Client: The target is a regulatory LuxR family protein from Pseudonocardiaceae, with this sequence: MQSRLSAESFSALSERELQVLEVIARDKTDREVARHLGIRERTVRAHVGRIIVKLGVASRVGAAVAFVRWNAGERGCDCSRVAEKPMVALVGGTPH

The starting binder is a nanobody, numbered sequentially along its chain: QVQLVESGGGLVQPGGSLRLSCAASRSVSSFFYVGWYRQAPGKERESVASHYAYLSPRYADSVKGRFTISRDNAKNTVYLQMNSLKPEDTAVYYCTTLEFGKGEYSWGQGTQVTVSS

Backbone model:
């Protein structure tokens, strides 16, 4: 079952994990990701493992699909409407 | 939570420019997402500009080509450059962010922009 992820879901990643996810979503191998980011392949594999856990998806493919769907939704979305802004609810939206 | 303080608002004539600043209490490099929202009197808050790390910035159709979001890591500040301002741009402008590793948005207090003759 594929759940719809939000910006908050992806914000749980570290900066490096997001960089890895963005590259694997372009249909790249771990070796290609490693070369692109200037890190070791085993480090990429470790990042992929953490991405899978943090996003709550079943696999590397699941992570890539979730990212592509989220990114396409953001790019195809009319961002001028209130429903598309960060969820600032009546109670939870009070700034401190 | 990160503290955000907007500044740079004011009164400006149509066609003028303003540069809004959003000073952050933590490094802007830690921001997964930065955004600018605005709210005019009697209207709902709307997104003006958004920038997710490593993706292209996005803008509301009403401001495309006139507004630019940017970050300055050295000054720990997010900017909104507003050119060719129009009366309909009059609003309180807020910056917001979502940090890597966090699940909650932080908001600034807002800065007033008034575009009027």
């Amino acid at each position: 079952m594929q759940s719809r992820l939000s910006a908050e879901s992806f914000s749980a990643l570290s900066e490096r994990e997001l960089q890895v996810l963005e590259v694997i979503a372009r249909d790249k191998t771990d070796r290609e990701v490693a070369r692109h980011l200037g890190i070791r392949e085993r480090t990429v594999r470790a990042h992929v493992g953490r991405i899978i856990v943090k996003l709550g998806v079943a696999s590397r493919v699941g992570a890539a699909v979730a990212f592509v769907r989220w990114n396409a939704g953001e790019r195809g979305c009319d961002c001028s409407r209130v429903a598309e802004k960060p969820m600032v609810a009546l109670v939870g939206g009070t700034p401190h | 939570q990160v503290q955000l303080v907007e500044s740079g608002g004011g009164l400006v004539q149509p066609g003028g420019s303003l540069r809004l600043s959003c000073a952050a209490s933590r490094s802007v490099s830690s921001f997964f997402y930065v955004g600018w929202y605005r709210q005019a009197p009697g209207k709902e808050r709307e997104s003006v500009a958004s920038h997710y790390a490593y993706l292209s910035p996005r803008y509301a159709d009403s401001v495309k080509g006139r507004f630019t979001i940017s970050r300055d890591n050295a000054k720990n500040t997010v900017y909104l450059q507003m050119n060719s301002l129009k009366p309909e741009d009059t609003a309180v402008y807020y910056c917001t962010t979502l940090e890597f590793g966090k699940g909650e948005y932080s908001w600034g207090q807002g800065t007033q922009v008034t575009v009027s003759s």

What is the site like?

Consultant: It is mostly helical. It includes the target's stretch from A7 to E22, with nonpolar F10 and L18 among several acidic residues, and a second patch around W70, E74 and R75. All structures and outcomes here are model predictions, untested by experiment.

Client: What is the predicted verdict on G to R at binder position 103: tighter, looser or the same?

Consultant: Tighter, by prediction. In CDR3, glycine only grazes the target's E8 and S11. Arginine hydrogen-bonds to the E8 backbone, and as the pose shifts, the binder's Y105 also bonds to E8. A long, positive side chain plausibly suits this acidic neighborhood. This mutant becomes the current lead.

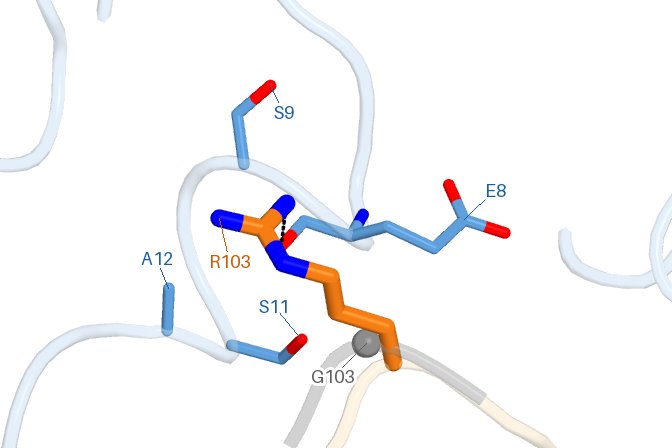
G to R at position 103 near target E8, S9, S11 and A12, with the old side chain gray, the new one orange and target residues blue. Each close-up shows one of several predicted models, with close polar atoms joined by dashes; the text follows the consensus of the predictions, so the two can differ.

Client: Any binding penalty from S to I at position 56?

Consultant: None is predicted, and no bonus either. This CDR2 serine has a backbone hydrogen bond with the target's R75, while isoleucine merely brushes R75 in a shifted pose. That bond appears dispensable, and the current lead stays.

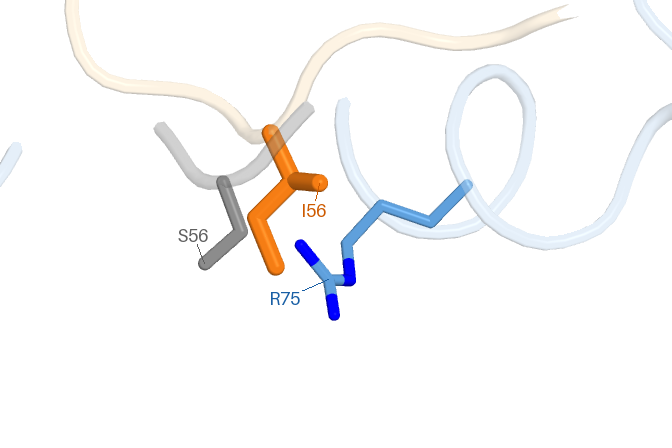
S to I at position 56, with target R75.

Client: Would the mutant with S to V at position 56 bind better or worse than the current lead?

Consultant: Neither; the prediction is about the same. Valine also gives up the bond to R75. The pose moves, and the binder's L55 and R58 lose contacts with the target's F67 and N71, respectively, at no evident net cost. Serine stays.

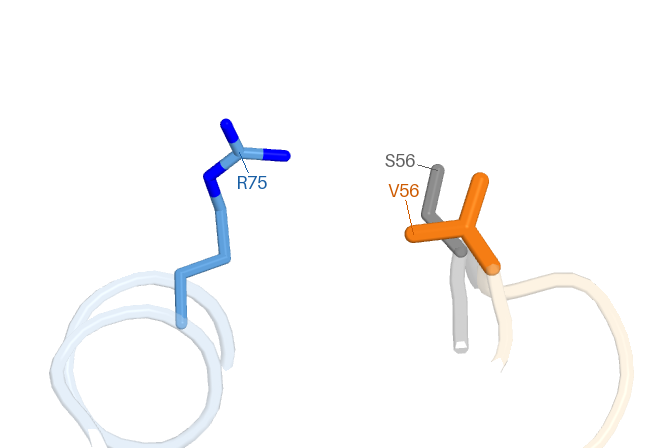
S to V at position 56, with target R75.

Client: Would Y to K at position 105 strengthen the grip?

Consultant: No, the predicted grip is far weaker. This CDR3 tyrosine hydrogen-bonds to the target's E8 and rests against E8 and V82. With lysine, no reliable pose emerges. A positive charge might seem a match for E8, but it apparently cannot replace the ring's broad surface.

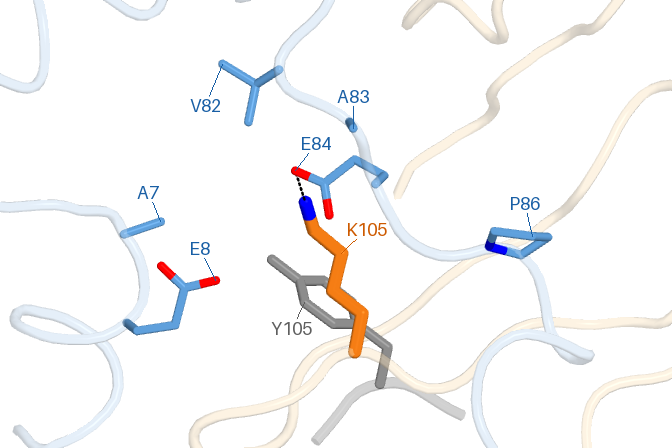
Y to K at position 105, with target residues including E8, V82 and P86.

Client: Would K to R at position 102 count as affinity-maturing?

Consultant: No, predicted affinity stays flat. Both residues bond to the target's S11 through the backbone, which may make the side chain secondary. As the pose shifts, binder G101 gains a backbone bond with target L13, while binder L55 leaves target F67. Lysine is kept.

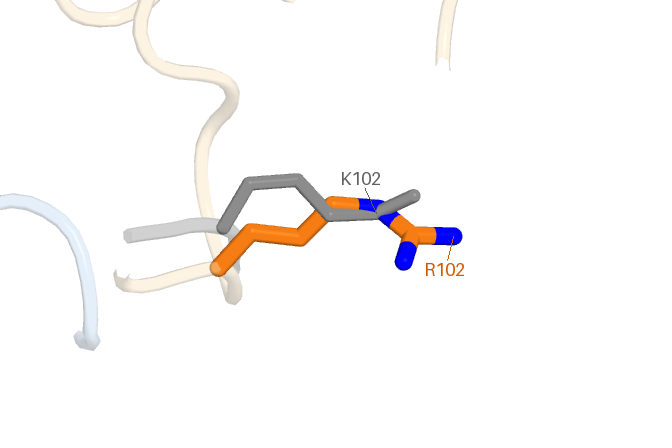
K to R at position 102, with no target residue close enough to draw.

Client: And the verdict on F to N at position 100?

Consultant: Far looser, as modelled. This CDR3 phenylalanine lies against the target's S14, E15 and L18, and the asparagine mutant has no convincing pose. A small polar amide probably cannot cover that surface, particularly the nonpolar L18.

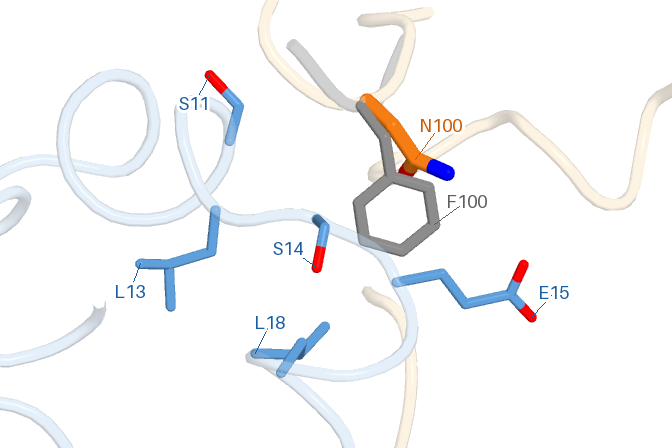
F to N at position 100, laid onto the earlier pose, with target residues including S14, E15 and L18.

Client: Does Y to W at position 59 carry a penalty?

Consultant: The model shows neither penalty nor bonus. Neither ring makes steady contact with the target from this CDR2 position, so the larger one has little to offer. Tyrosine stays.

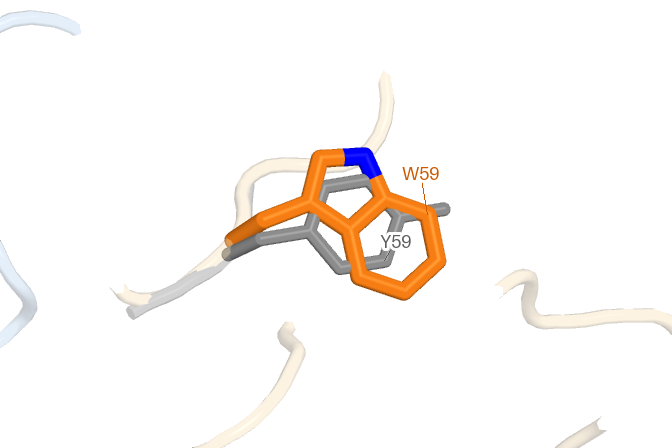
Y to W at position 59, with no target residue close enough to draw.

Client: Would F to R at position 100 bind better or worse?

Consultant: Far worse than the current lead, by prediction. Arginine is large and could in principle pair with the target's E15, yet no dependable pose replaces the ring's packing on S14, E15 and L18. Together with asparagine, this suggests the spot needs a nonpolar face.

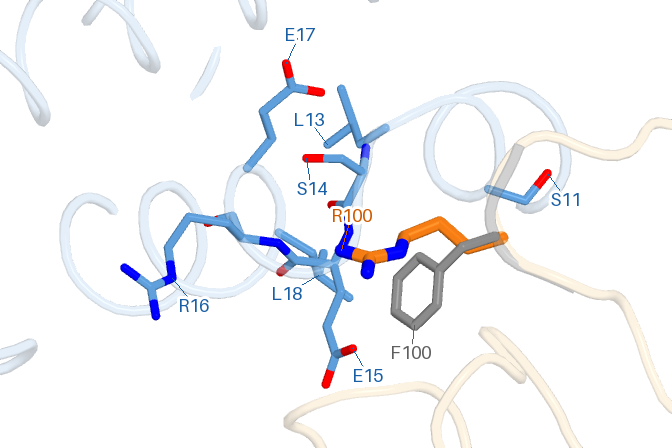
F to R at position 100, laid onto the earlier pose, with target residues including S14, E15 and L18.

Client: Would A to M at position 53 strengthen the hold?

Consultant: Yes, it strengthens predicted binding. Both alanine and methionine only skim the target's L18 from CDR2, so the contacts do not explain the gain. The current lead now carries M53 along with R103.

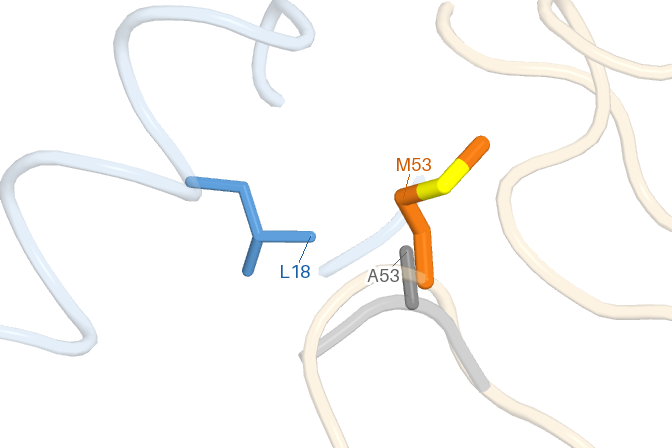
A to M at position 53, with target L18.

Client: Is Y to K at position 52 an affinity-maturing substitution?

Consultant: No, it sharply erodes predicted affinity. This CDR2 tyrosine bridges both parts of the site, touching the target's A7, W70 and R75. Lysine yields no trustworthy pose. Losing the ring probably matters, and a positive charge beside R75 may add to the cost.

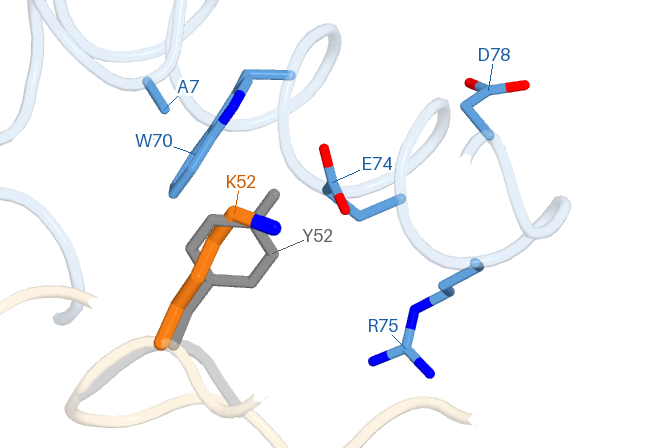
Y to K at position 52, with target residues including A7, W70 and R75.

Client: Tighter, looser or the same with Y to L at position 52?

Consultant: Much looser, the model says. Leucine still meets the target's W70 and R75 but no longer reaches A7. In the shifted pose, binder F32 also loses A7, and binder Y54 loses its bond to target E15. Binder L55 trades W70 for the target's L18 and Q19. Nonpolar character alone seems insufficient; the ring's reach and shape likely count.

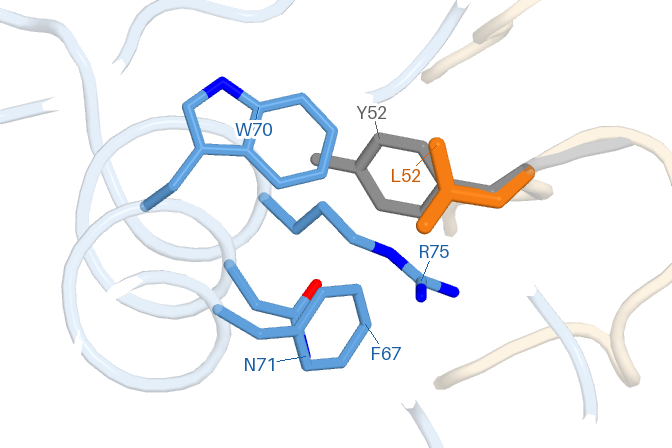
Y to L at position 52, with the old binder laid onto the new pose and target F67, W70, N71 and R75.

Client: Any penalty from S to W at position 56?

Consultant: Yes, a predicted penalty. Tryptophan hardly meets the target's R75, and the pose shifts, although binder R58 gains a salt bridge with target E74. Isoleucine and valine lose serine's hydrogen bond without harm, so bulk is the likelier cause.

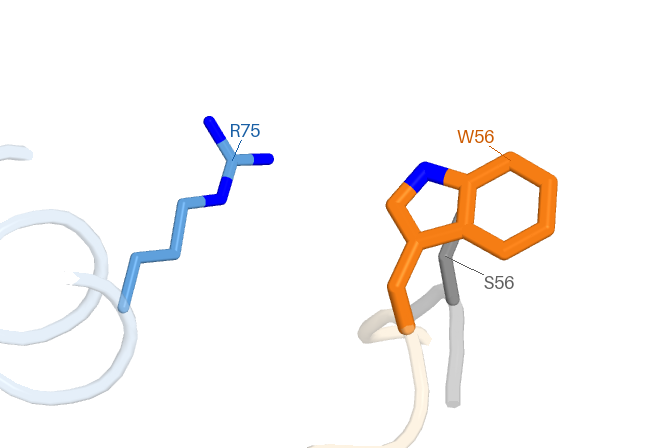
S to W at position 56, with target R75.

Client: How would G to A at position 101 compare with the current lead?

Consultant: Its predicted binding is far worse. The backbone-to-backbone hydrogen bond with the target's S11 survives, so the contacts offer no explanation. Possibly CDR3 needs a backbone shape that glycine adopts easily, or has no room for a methyl group.

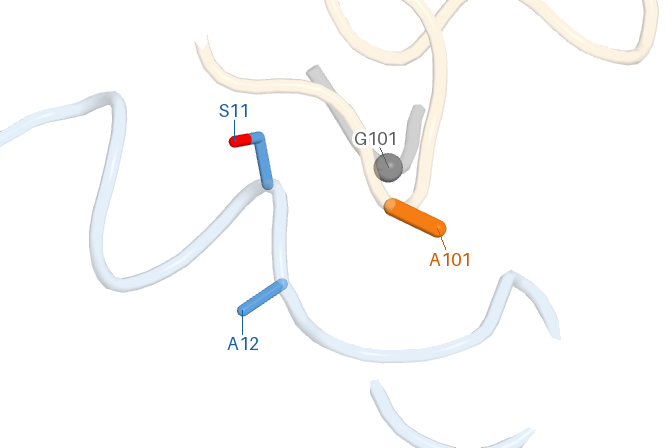
G to A at position 101, with target S11 and A12.

Client: Would L to R at position 55 firm up the grip?

Consultant: No, it weakens the modelled grip. This CDR2 leucine sits against the target's W70, N71 and R75, whereas arginine lies on W70 and E74. Despite a few gains elsewhere, binder Y54 loses both its packing and its hydrogen bond with target E15. That loss, or an added charge near R75, may be responsible.

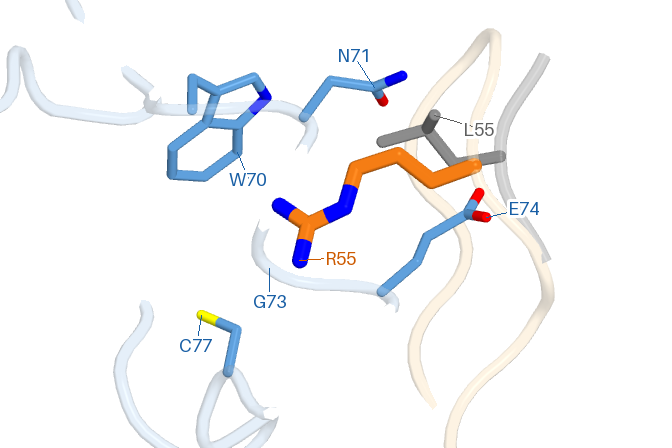
L to R at position 55, with the old binder laid onto the new pose and target residues including W70 and E74.

Client: Would Y to I at position 105 mature affinity?

Consultant: No, computed affinity falls. Isoleucine gives up tyrosine's contacts with the target's E8 and touches A89 instead. As the pose shifts, binder L98 comes away from E8 and S11, and binder K102 loses its bond to S11. The tyrosine may help seat the whole loop.

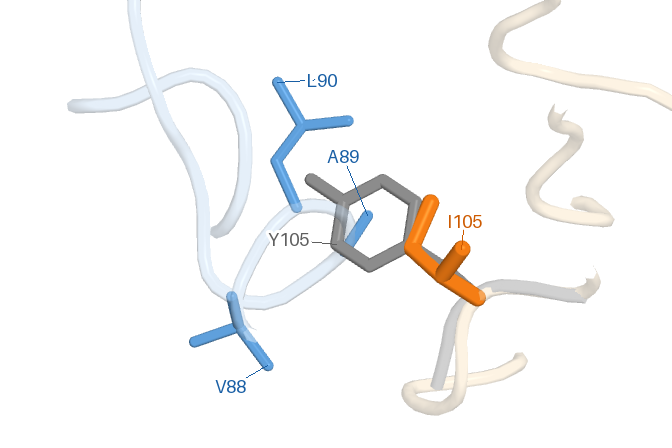
Y to I at position 105, with the old binder laid onto the new pose and target V88, A89 and L90.

Client: What is the verdict on Y to N at position 54?

Consultant: Far looser, in the prediction. This CDR2 tyrosine hydrogen-bonds to the target's E15 and covers E15, L18 and Q19. Asparagine ends up just grazing W70 and E74, and the binder's Y52, L55 and L98 each lose a contact in the altered pose. It is probably too short to supply the same bond and packing.

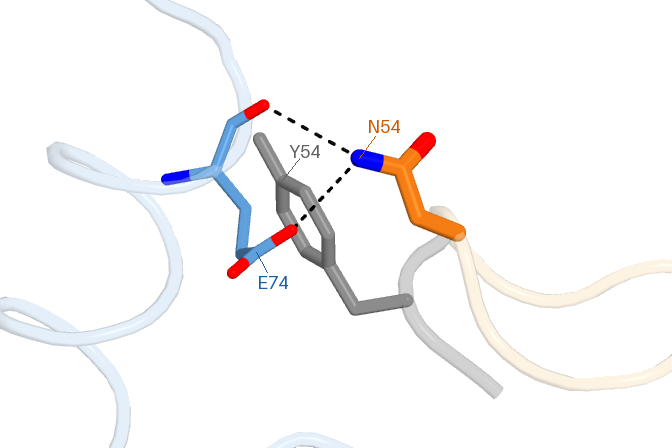
Y to N at position 54, with the old binder laid onto the new pose and target E74.

Client: Is there a binding cost to S to F at position 29?

Consultant: Yes, the model predicts one. Both side chains make only glancing contact with the target's E15 from CDR1, so the contacts leave the loss unexplained. Serine stays.

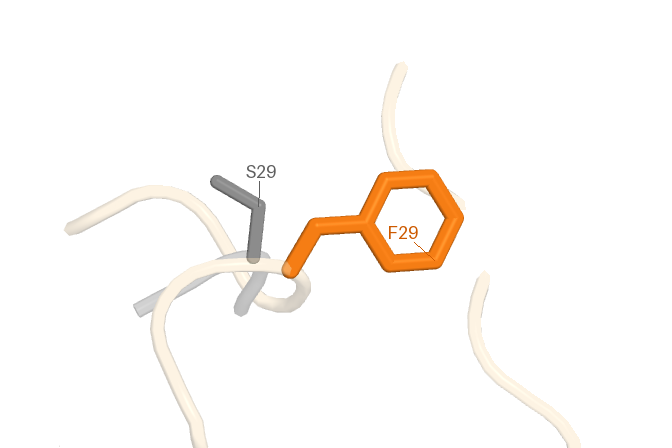
S to F at position 29, with no target residue close enough to draw.

Client: Would the mutant with L to Y at position 55 bind better or worse?

Consultant: Better than the current lead, by prediction. Tyrosine leaves the target's W70 and N71, keeps packing on R75 and adds a hydrogen bond to E22. An uncharged ring with a hydroxyl plausibly suits a spot between those opposite charges. The shifted pose also brings binder L98 onto target A7 and gives binder K102 a backbone-to-backbone bond with target S11. Binder R103 swaps its E8 bond for packing on target A12. Y55 is carried forward.

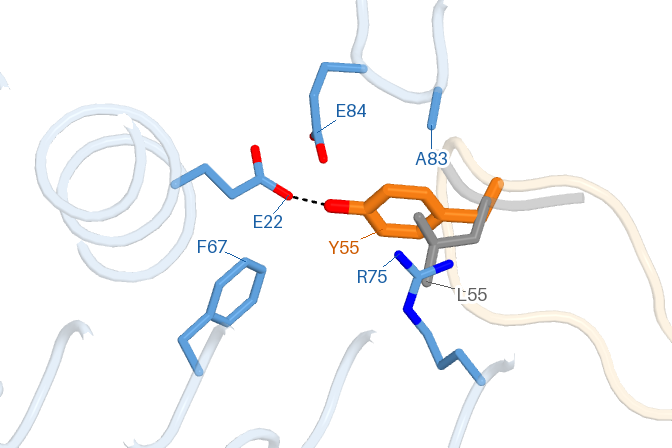
L to Y at position 55, with the old binder laid onto the new pose and target residues including E22 and R75.

Client: Would Y to T at position 105 strengthen binding?

Consultant: No, predicted binding weakens. In the current lead, tyrosine simply packs against the target's E8. Threonine hydrogen-bonds to E8 instead, and binder Y52 gains a bond to target E74, but these do not compensate. As with lysine and isoleucine, the missing ring is the likely cost.

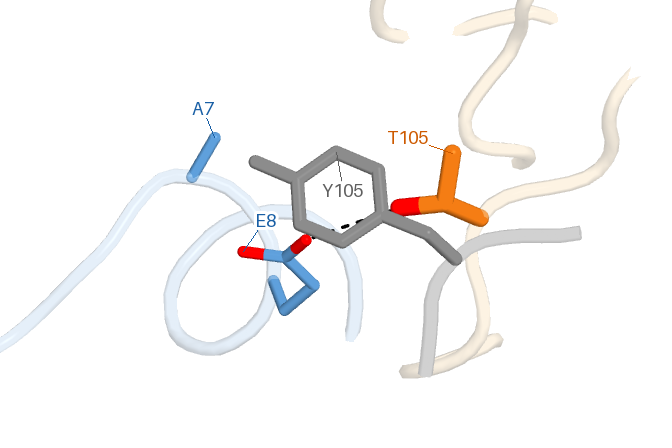
Y to T at position 105, with target A7 and E8.

Client: Which design comes out best overall?

Consultant: The one combining G to R at position 103, A to M at position 53 and L to Y at position 55. It is predicted to bind far better than the start, with a confidently modelled interface. Its sequence is: QVQLVESGGGLVQPGGSLRLSCAASRSVSSFFYVGWYRQAPGKERESVASHYMYYSPRYADSVKGRFTISRDNAKNTVYLQMNSLKPEDTAVYYCTTLEFGKREYSWGQGTQVTVSS

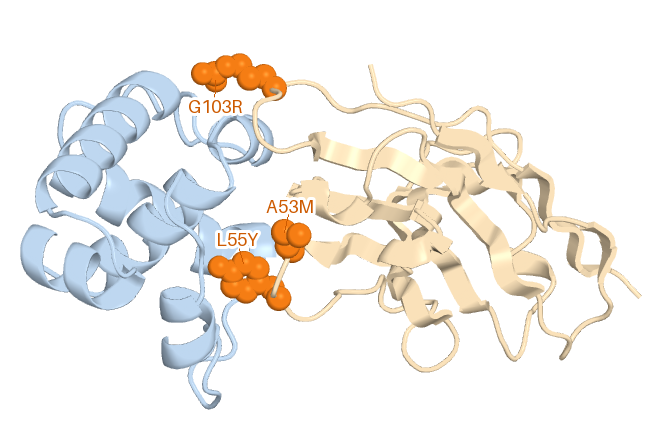
The final complex, with the target pale blue, the binder pale orange and the substituted side chains as orange spheres.

Client: So what does this target want from a binder?

Consultant: The predictions favor aromatic rings at the binder's main contacts: Y52 across the target's A7, W70 and R75, F100 on S14, E15 and L18, and Y105 on E8. They also favor keeping Y54, though it is not among the final pose's main contacts. Binder F32 and L98 pack around the target's A7 and S11, but no substitution tests them.

Binder position 55 does best with tyrosine reaching the target's E22, position 103 with arginine and, less explicably, position 53 with methionine. Glycine is preferred at 101, where it and K102 bond to the target's S11 through the backbone. Positions 56, 59 and 102 tolerate modest changes without gain.

The predictions argue against tryptophan at 56, phenylalanine at 29, arginine at 55 and, above all, trading the interface rings for charged or smaller side chains, even beside the target's acidic residues.